# Changing an antibody Fv against a Sphingobacterium response regulator receiver domain

The target was a response regulator receiver domain-containing protein from Sphingobacterium.

Target sequence: MRNYPIKLAFTDDSIFQQNMIQLLIERDTVFDLFFICGDGLDLIKRLEFEDELPEVCIIDFHMPNMGGVAAASEISARFPSIKLFGYTATTDFCEIKEFKRNGGVHVFPKTNPTSMLEKINSWTYNDDLCQV

Starting Fv, with its heavy (H:) and light (L:) chains each numbered sequentially: VH: QVQLQESGPGLVKPSQTLSLTCSFSGFSLSTIGNRVGWIRQPSGKGLEWLAHINSNGNTVYNPSLKSRLTISKDTSKNQVSLKITSVTAADTAVYFCARATLRTRGFDSWGQGTLVTVSS VL: DIQMTQSTSSLSASVGDRVTITCRASQSIFKFFNWYQQKPGKAVKLLIYWASKLQSGVPSRFSGSGSGTDYTLTISSLQQEDFATYFCQQTSSLALTFGQGTKLEIK

Here is the predicted structure of the unmutated complex.
Amino acid sequence: MRNYPIKLAFTDDSIFQQNMIQLLIERDTVFDLFFICGDGLDLIKRLEFEDELPEVCIIDFHMPNMGGVAAASEISARFPSIKLFGYTATTDFCEIKEFKRNGGVHVFPKTNPTSMLEKINSWTYNDDLCQV
Amino acid sequence: QVQLQESGPGLVKPSQTLSLTCSFSGFSLSTIGNRVGWIRQPSGKGLEWLAHINSNGNTVYNPSLKSRLTISKDTSKNQVSLKITSVTAADTAVYFCARATLRTRGFDSWGQGTLVTVSS
Amino acid sequence: DIQMTQSTSSLSASVGDRVTITCRASQSIFKFFNWYQQKPGKAVKLLIYWASKLQSGVPSRFSGSGSGTDYTLTISSLQQEDFATYFCQQTSSLALTFGQGTKLEIK
Repeated sequence: MRNYPIKLAFTDDSIFQQNMIQLLIERDTVFDLFFICGDGLDLIKRLEFEDELPEVCIIDFHMPNMGGVAAASEISARFPSIKLFGYTATTDFCEIKEFKRNGGVHVFPKTNPTSMLEKINSWTYNDDLCQV
Repeated sequence: QVQLQESGPGLVKPSQTLSLTCSFSGFSLSTIGNRVGWIRQPSGKGLEWLAHINSNGNTVYNPSLKSRLTISKDTSKNQVSLKITSVTAADTAVYFCARATLRTRGFDSWGQGTLVTVSS
Repeated sequence: DIQMTQSTSSLSASVGDRVTITCRASQSIFKFFNWYQQKPGKAVKLLIYWASKLQSGVPSRFSGSGSGTDYTLTISSLQQEDFATYFCQQTSSLALTFGQGTKLEIK
């Protein structure tokens, strides 16, 4: 079991999604919400400034200025320690494949955010065990 | 015992460059998560954040002033400097430096401030 | 740019009163929010960080609450030393902003 919360950043242009993720994380001691961004360009600017990076970024695909598929390429190249997860309503399998090809770890549908957080937690827990 | 102290010119003529230095002790800007910022307060008015610099030397500036501001650090001397170009009477204020951490994201230690007056 | 509004610029109260100071953000700031106290001749003091967490050395009569855009600072029983100006601040964005301040005065 981890001794500290998973540092998480969330990027989505939807006010509803931003508020929902904040509420879910507040009721949970597993995640520490590092910051919330409204688009991929804002996320990149934030990551460029910080001297400590989040472990996990959750990102929507369709946002103004820069979407999640484009952001994935830049994040995996410049910030390779970050586990990047997609969170999308899209049914376009080409976009999902491109996100993963660009370095995204996995893509979750926007249907069950609690299940998404549980699976991300399981992902990070198993990763910590392999580093023993 | 974190301590910060501002030093500045006191009086500056319009159109000149205002230079301020923050000298601090009890922490280091080589420590990840530490940052130093500048905040000013015109007489009888509120607090205005100007800029901050983190342990990597990365900077953020107040967007309304960004073309006139330069923040820099000298980690070995425990100093942070701020320059404001092309000053006017609107830049007359008490100038504070303060330490923030990533953990609280708040300015948890402040200097006492230094008054700078812009007058012909 | 996130605007922080303290609608009350000045508030009069007596020792022993319960006092509430409010601050509103122009958009959700997800509890990335601080309260500060300023007294003449003294260094500015951080009171509350992350909307509700008490900074070390701050008396327990101070408390913070709120979420989304609406945040409050409460002093449960006002003391003589609590007469000061109180500023809110958001840290949700990289560009930081303060509220205009609320001056708490003796009635």

All structures and binding effects described here were predicted by computation, and none was measured in an experiment.

## The target segment from Leu33 to Ile36

The first variant combined H:Leu102Ile in CDR-H3 with L:Phe30Asn in CDR-L1, and it came out ahead of the starting design in the prediction. Leucine had lain against target Glu52, whereas isoleucine met target Phe34, a more natural partner for a hydrocarbon side chain. The smaller L:Asn30 kept target Ile36 but gave up the ring's packing against target Gln18 and Gln22. Elsewhere, L:Phe32 reached target Ile36 and H:His52 left target Phe49. Neither change could be credited alone, and both entered the running best.

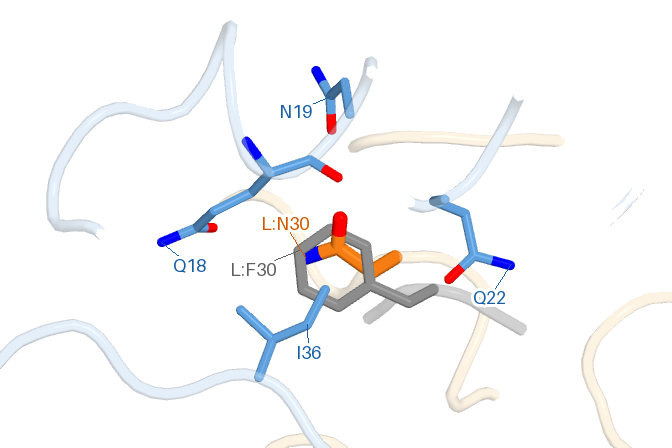
L:Phe30Asn is shown with the old side chain in gray, the new one in orange, and target Gln18, Asn19, Gln22 and Ile36 in blue. Only one of the repeated predictions is pictured each time, with dashes for its possible hydrogen bonds; the text counts only contacts that most of the models share.

L:Phe32Ala, in CDR-L1, was a predicted loss. The phenyl ring had rested against target Leu33, Phe34, Phe35 and Ile36, while alanine made no lasting contact. New contacts appeared at H:Ile102, L:Asn30 and L:Thr91, but they apparently could not replace a large side chain covering this hydrophobic stretch.

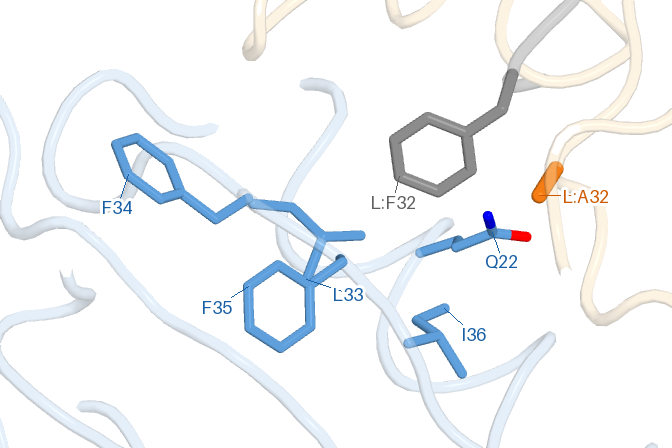
L:Phe32Ala is shown beside target Leu33, Phe34, Phe35 and Ile36.

## CDR-H3 and the loops around it

H:Ile32Pro in CDR-H1, together with H:Arg105Gln in CDR-H3, came out far behind in the prediction. Proline still touched target Asp51 and Glu52. Glutamine kept the hydrogen bond to the backbone of target Phe34 and removed a positive charge near target Arg46. However, target Asp51 lost its salt bridge with H:Arg35 and a hydrogen bond from H:Ser55, and L:Phe32 left target Phe34. These indirect losses may have outweighed the new contacts, which included a salt bridge between H:Arg103 and target Glu52.

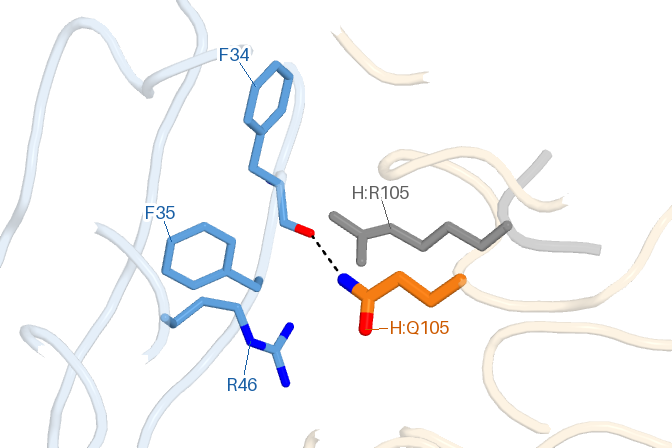
H:Arg105Gln is shown with target Phe34, Phe35 and Arg46.

H:Ala100Lys, in CDR-H3, was predicted to be very harmful. Alanine had made no stable contact with the target, and the variant could not be placed on the target reliably, so contacts did not explain the result. One possibility is that a long, charged side chain did not fit this part of the loop.

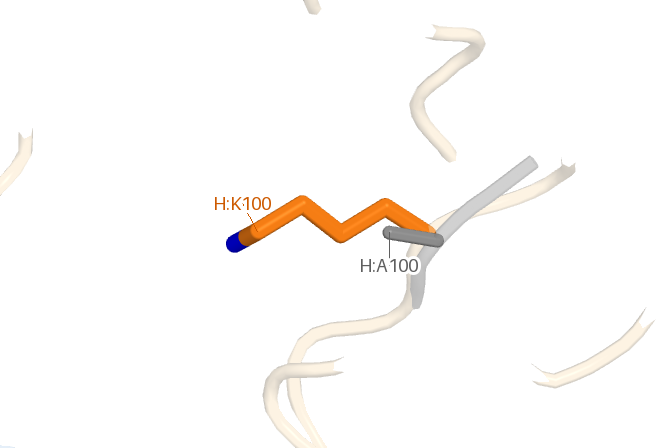
H:Ala100Lys is shown with no target residue near enough to draw.

Pairing H:Arg105Gln with L:Thr91Asp in CDR-L3 gave a predicted loss. This time glutamine only grazed target Phe34, without arginine's hydrogen bond to its backbone. The aspartate replaced a threonine that had no steady contact, and it brushed target Arg46 without forming a salt bridge. H:His52 regained target Phe49 and H:Arg103 paired with target Glu52, but H:Arg35 again lost target Asp51. An acid without a firm partner may have been costly, although its effect was not isolated.

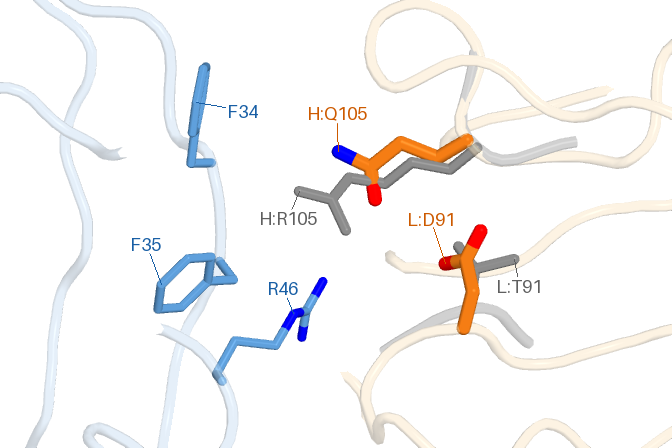
H:Arg105Gln and L:Thr91Asp are shown near target Phe34, Phe35 and Arg46.

H:Gly33Tyr in CDR-H1 and H:Ile102Tyr in CDR-H3 together produced a large predicted loss. The glycine backbone had hydrogen-bonded to target Asp51, and isoleucine had leaned on target Phe34. With two tyrosines, no trustworthy arrangement of the complex emerged. Either ring might have crowded the interface, and replacing glycine might also have reshaped its loop. The running best remained the first variant.

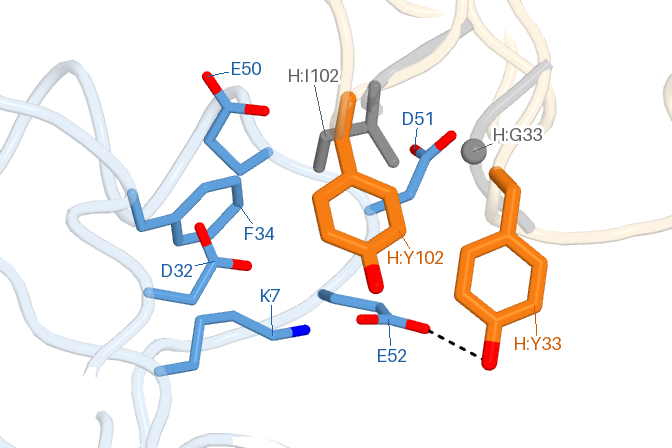
H:Gly33Tyr and H:Ile102Tyr are shown with target Asp32, Phe34, Glu50, Asp51 and Glu52.

## The target's Gln22 helix and Asp51 loop

L:Trp50Tyr, in CDR-L2, was predicted to be helpful and joined the running best. Tryptophan had only skimmed target Leu33, whereas tyrosine formed hydrogen bonds with target Gln22 and Glu26. H:His52 also returned to target Phe49. Tyrosine carries a hydroxyl that can both donate and accept hydrogen bonds, which probably suited this polar helix face better than the bulkier indole did.

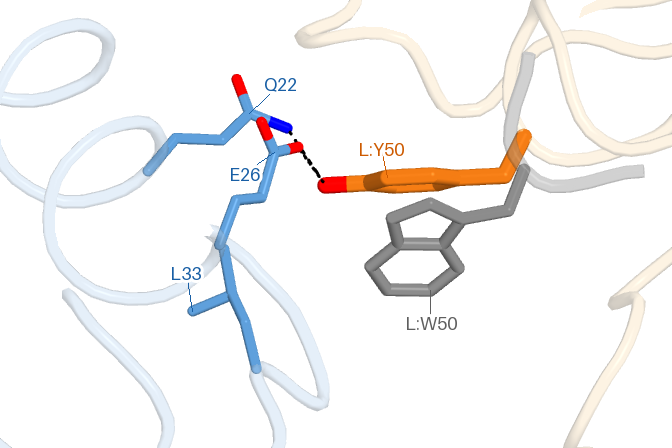
L:Trp50Tyr is shown beside target Gln22, Glu26 and Leu33.

The variant carrying H:Ser55Tyr in CDR-H2 and L:Asn30Tyr in CDR-L1 fell far behind in the prediction. Serine had held target Asp51 through both backbone and side-chain hydrogen bonds. Asparagine had touched target Ile36 while its backbone bonded to target Gln22. The modelled complex was too uncertain to show new contacts, but one or both sites plausibly needed a compact polar residue.

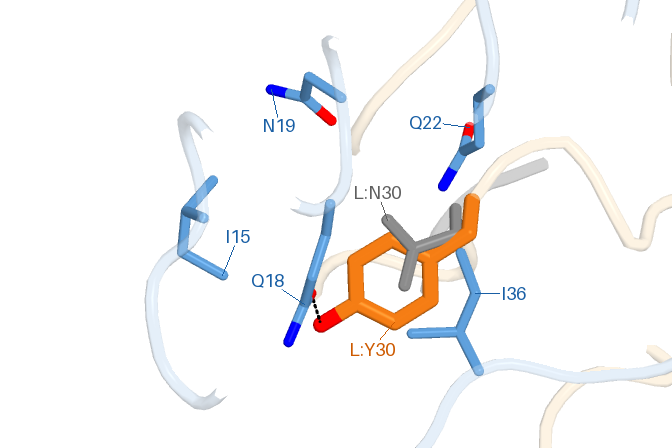
L:Asn30Tyr is shown among target Ile15, Gln18, Asn19, Gln22 and Ile36.

L:Ser28Thr, in CDR-L1, was predicted to be harmless but brought no gain, so serine stayed. Both residues lay against target Ile15, and threonine's extra methyl group apparently added little.

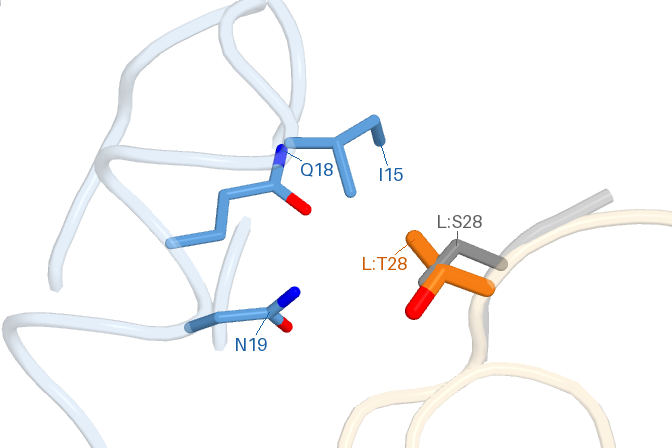
L:Ser28Thr is shown with target Ile15, Gln18 and Asn19.

A predicted loss followed from H:Arg35Asn in CDR-H1 combined with H:Thr59Tyr in CDR-H2. Arginine had formed salt bridges with target Glu50 and Asp51, while the shorter, neutral asparagine merely grazed target Phe49. Position H:59 made only glancing contact with that phenylalanine before and after. Removing the positive charge that faced the acidic loop was therefore the likelier cause.

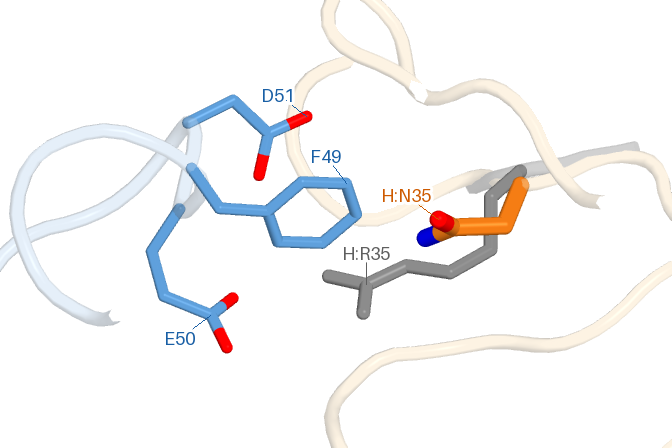
H:Arg35Asn is shown next to target Phe49, Glu50 and Asp51.

L:Asn30Val in CDR-L1 with L:Ser92Glu in CDR-L3 came out behind in the prediction. Valine packed against target Gln18, Gln22 and Ile36, but the backbone hydrogen bond to Gln22 disappeared. L:Lys31 also lost its salt bridge to target Glu26, and L:Tyr50 lost its hydrogen bonds to the same helix. Glutamate kept serine's backbone bond to target Arg46 without adding a salt bridge. The extra packing seemed a poor trade for the polar network.

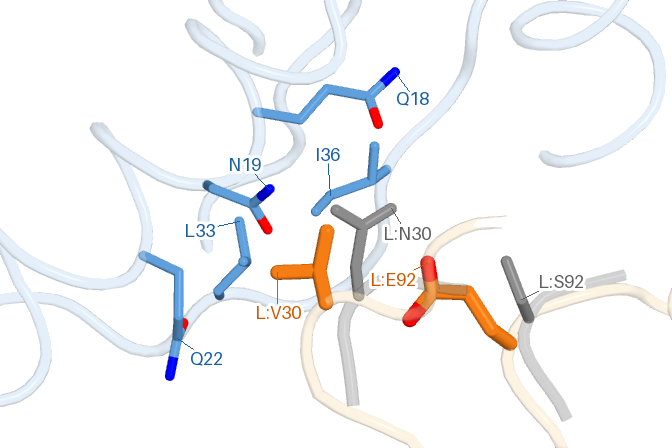
L:Asn30Val and L:Ser92Glu are shown with target Gln18, Asn19, Gln22, Leu33 and Ile36.

## Around target Arg46 and Glu52

L:Ser93Gln, in CDR-L3, came out about level in the prediction and was not carried forward. Serine and glutamine each made only marginal contact with target Arg46, so the longer side chain found no new partner.

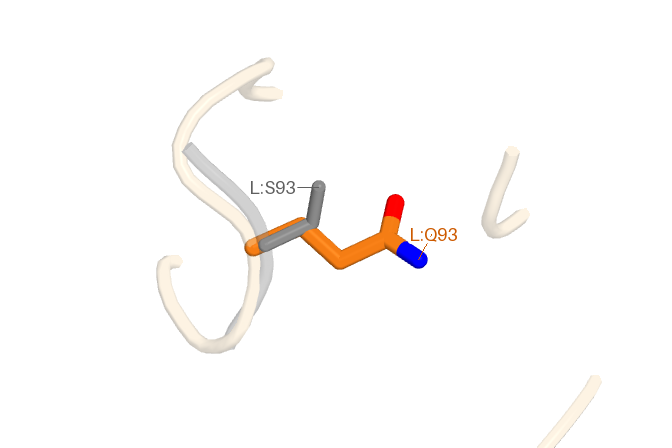
L:Ser93Gln is shown with no target residue within drawing range.

H:Ile102Arg and H:Arg105Gly, both in CDR-H3, delivered a predicted gain and became part of the running best. H:Arg102 preserved isoleucine's packing against target Phe34 and added salt bridges to target Asp32 and Glu52. Arginine can suit such a mixed site because it has a hydrocarbon stem and a charged tip. Glycine had no lasting target contact and gave up the hydrogen bond to the Phe34 backbone, but it may have relieved repulsion from target Arg46. The two contributions were not separated. H:Arg35 lost its salt bridge to target Asp51 here too, suggesting that this loss alone did not explain the earlier H:Arg105Gln variants.

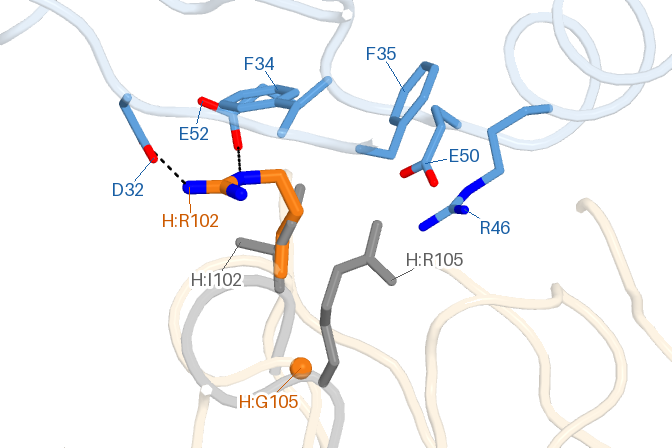
H:Ile102Arg and H:Arg105Gly are shown among target Asp32, Phe34, Arg46, Glu50 and Glu52.

H:Ile32Pro in CDR-H1 plus the reversion L:Tyr50Trp in CDR-L2 was predicted to be harmful. Proline kept target Asp51 but lost target Glu52. Tryptophan exchanged the hydrogen bonds to target Gln22 and Glu26 for a faint touch on target Asp32, and L:Asn30 lost its backbone bond to Gln22. This agreed with the earlier preference for tyrosine, while proline's share remained uncertain.

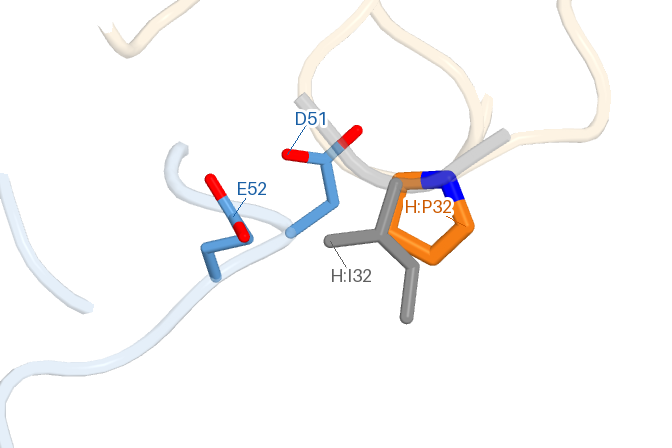
H:Ile32Pro is shown beside target Asp51 and Glu52.

L:Leu94Asp, in CDR-L3, caused a large predicted loss. Leucine had nestled against target Arg46 and Phe49, whereas the aspartate variant had no dependable placement. Although an acid could in principle pair with that arginine, the site probably needed leucine's nonpolar surface.

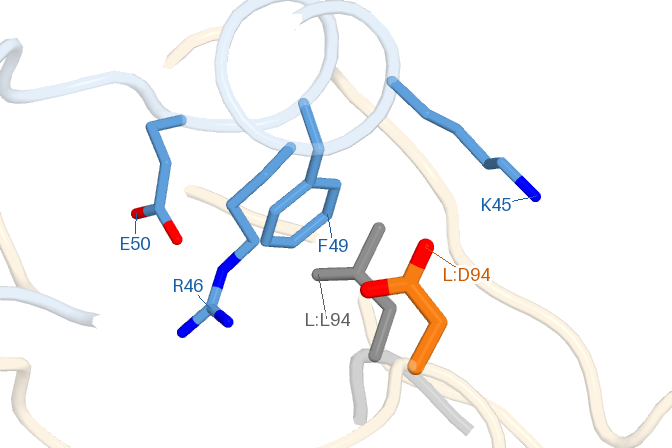
L:Leu94Asp is overlaid on the running best's pose, with target Lys45, Arg46, Phe49 and Glu50.

## The whole interface

The best design overall carried H:Leu102Arg, H:Arg105Gly, L:Phe30Asn and L:Trp50Tyr relative to the start. It came out far ahead of the starting design in the prediction, with a confidently modelled interface.

Final Fv: VH: QVQLQESGPGLVKPSQTLSLTCSFSGFSLSTIGNRVGWIRQPSGKGLEWLAHINSNGNTVYNPSLKSRLTISKDTSKNQVSLKITSVTAADTAVYFCARATRRTGGFDSWGQGTLVTVSS VL: DIQMTQSTSSLSASVGDRVTITCRASQSINKFFNWYQQKPGKAVKLLIYYASKLQSGVPSRFSGSGSGTDYTLTISSLQQEDFATYFCQQTSSLALTFGQGTKLEIK

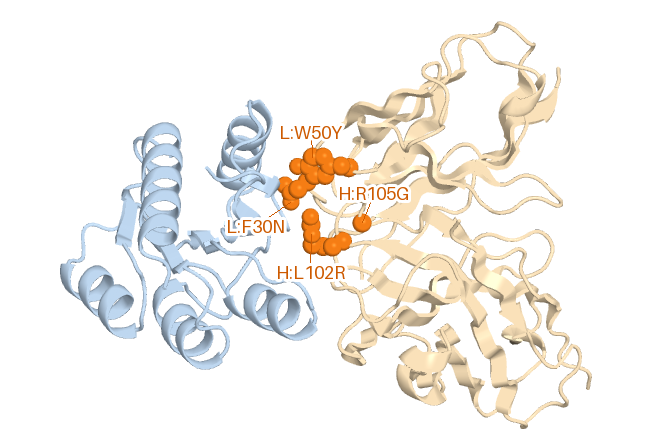
The final complex is shown with the target in pale blue, the binder in pale orange, and side chains that differ from the start as orange spheres.

The predictions favored two hydrophobic anchors: an aromatic ring at L:32 over target Leu33 to Ile36, and leucine at L:94 against target Arg46 and Phe49. Along the target helix bearing Gln18, Gln22 and Glu26, they favored polar partners, most clearly L:Tyr50, alongside L:Asn30 and L:Lys31. Target Asp32, Glu50 and Glu52 were best matched by arginines at H:35 and H:102, with glycine at H:105, while the small H:Gly33 and H:Ser55 hydrogen-bonded to target Asp51.

The predictions argued against shrinking L:Phe32, making L:94 acidic or placing lysine at H:100. On the weaker evidence of paired changes, they also disfavored proline at H:32, glutamine at H:105, acids at L:91 or L:92, valine at L:30, and tyrosine at H:33, H:55, H:102 or L:30.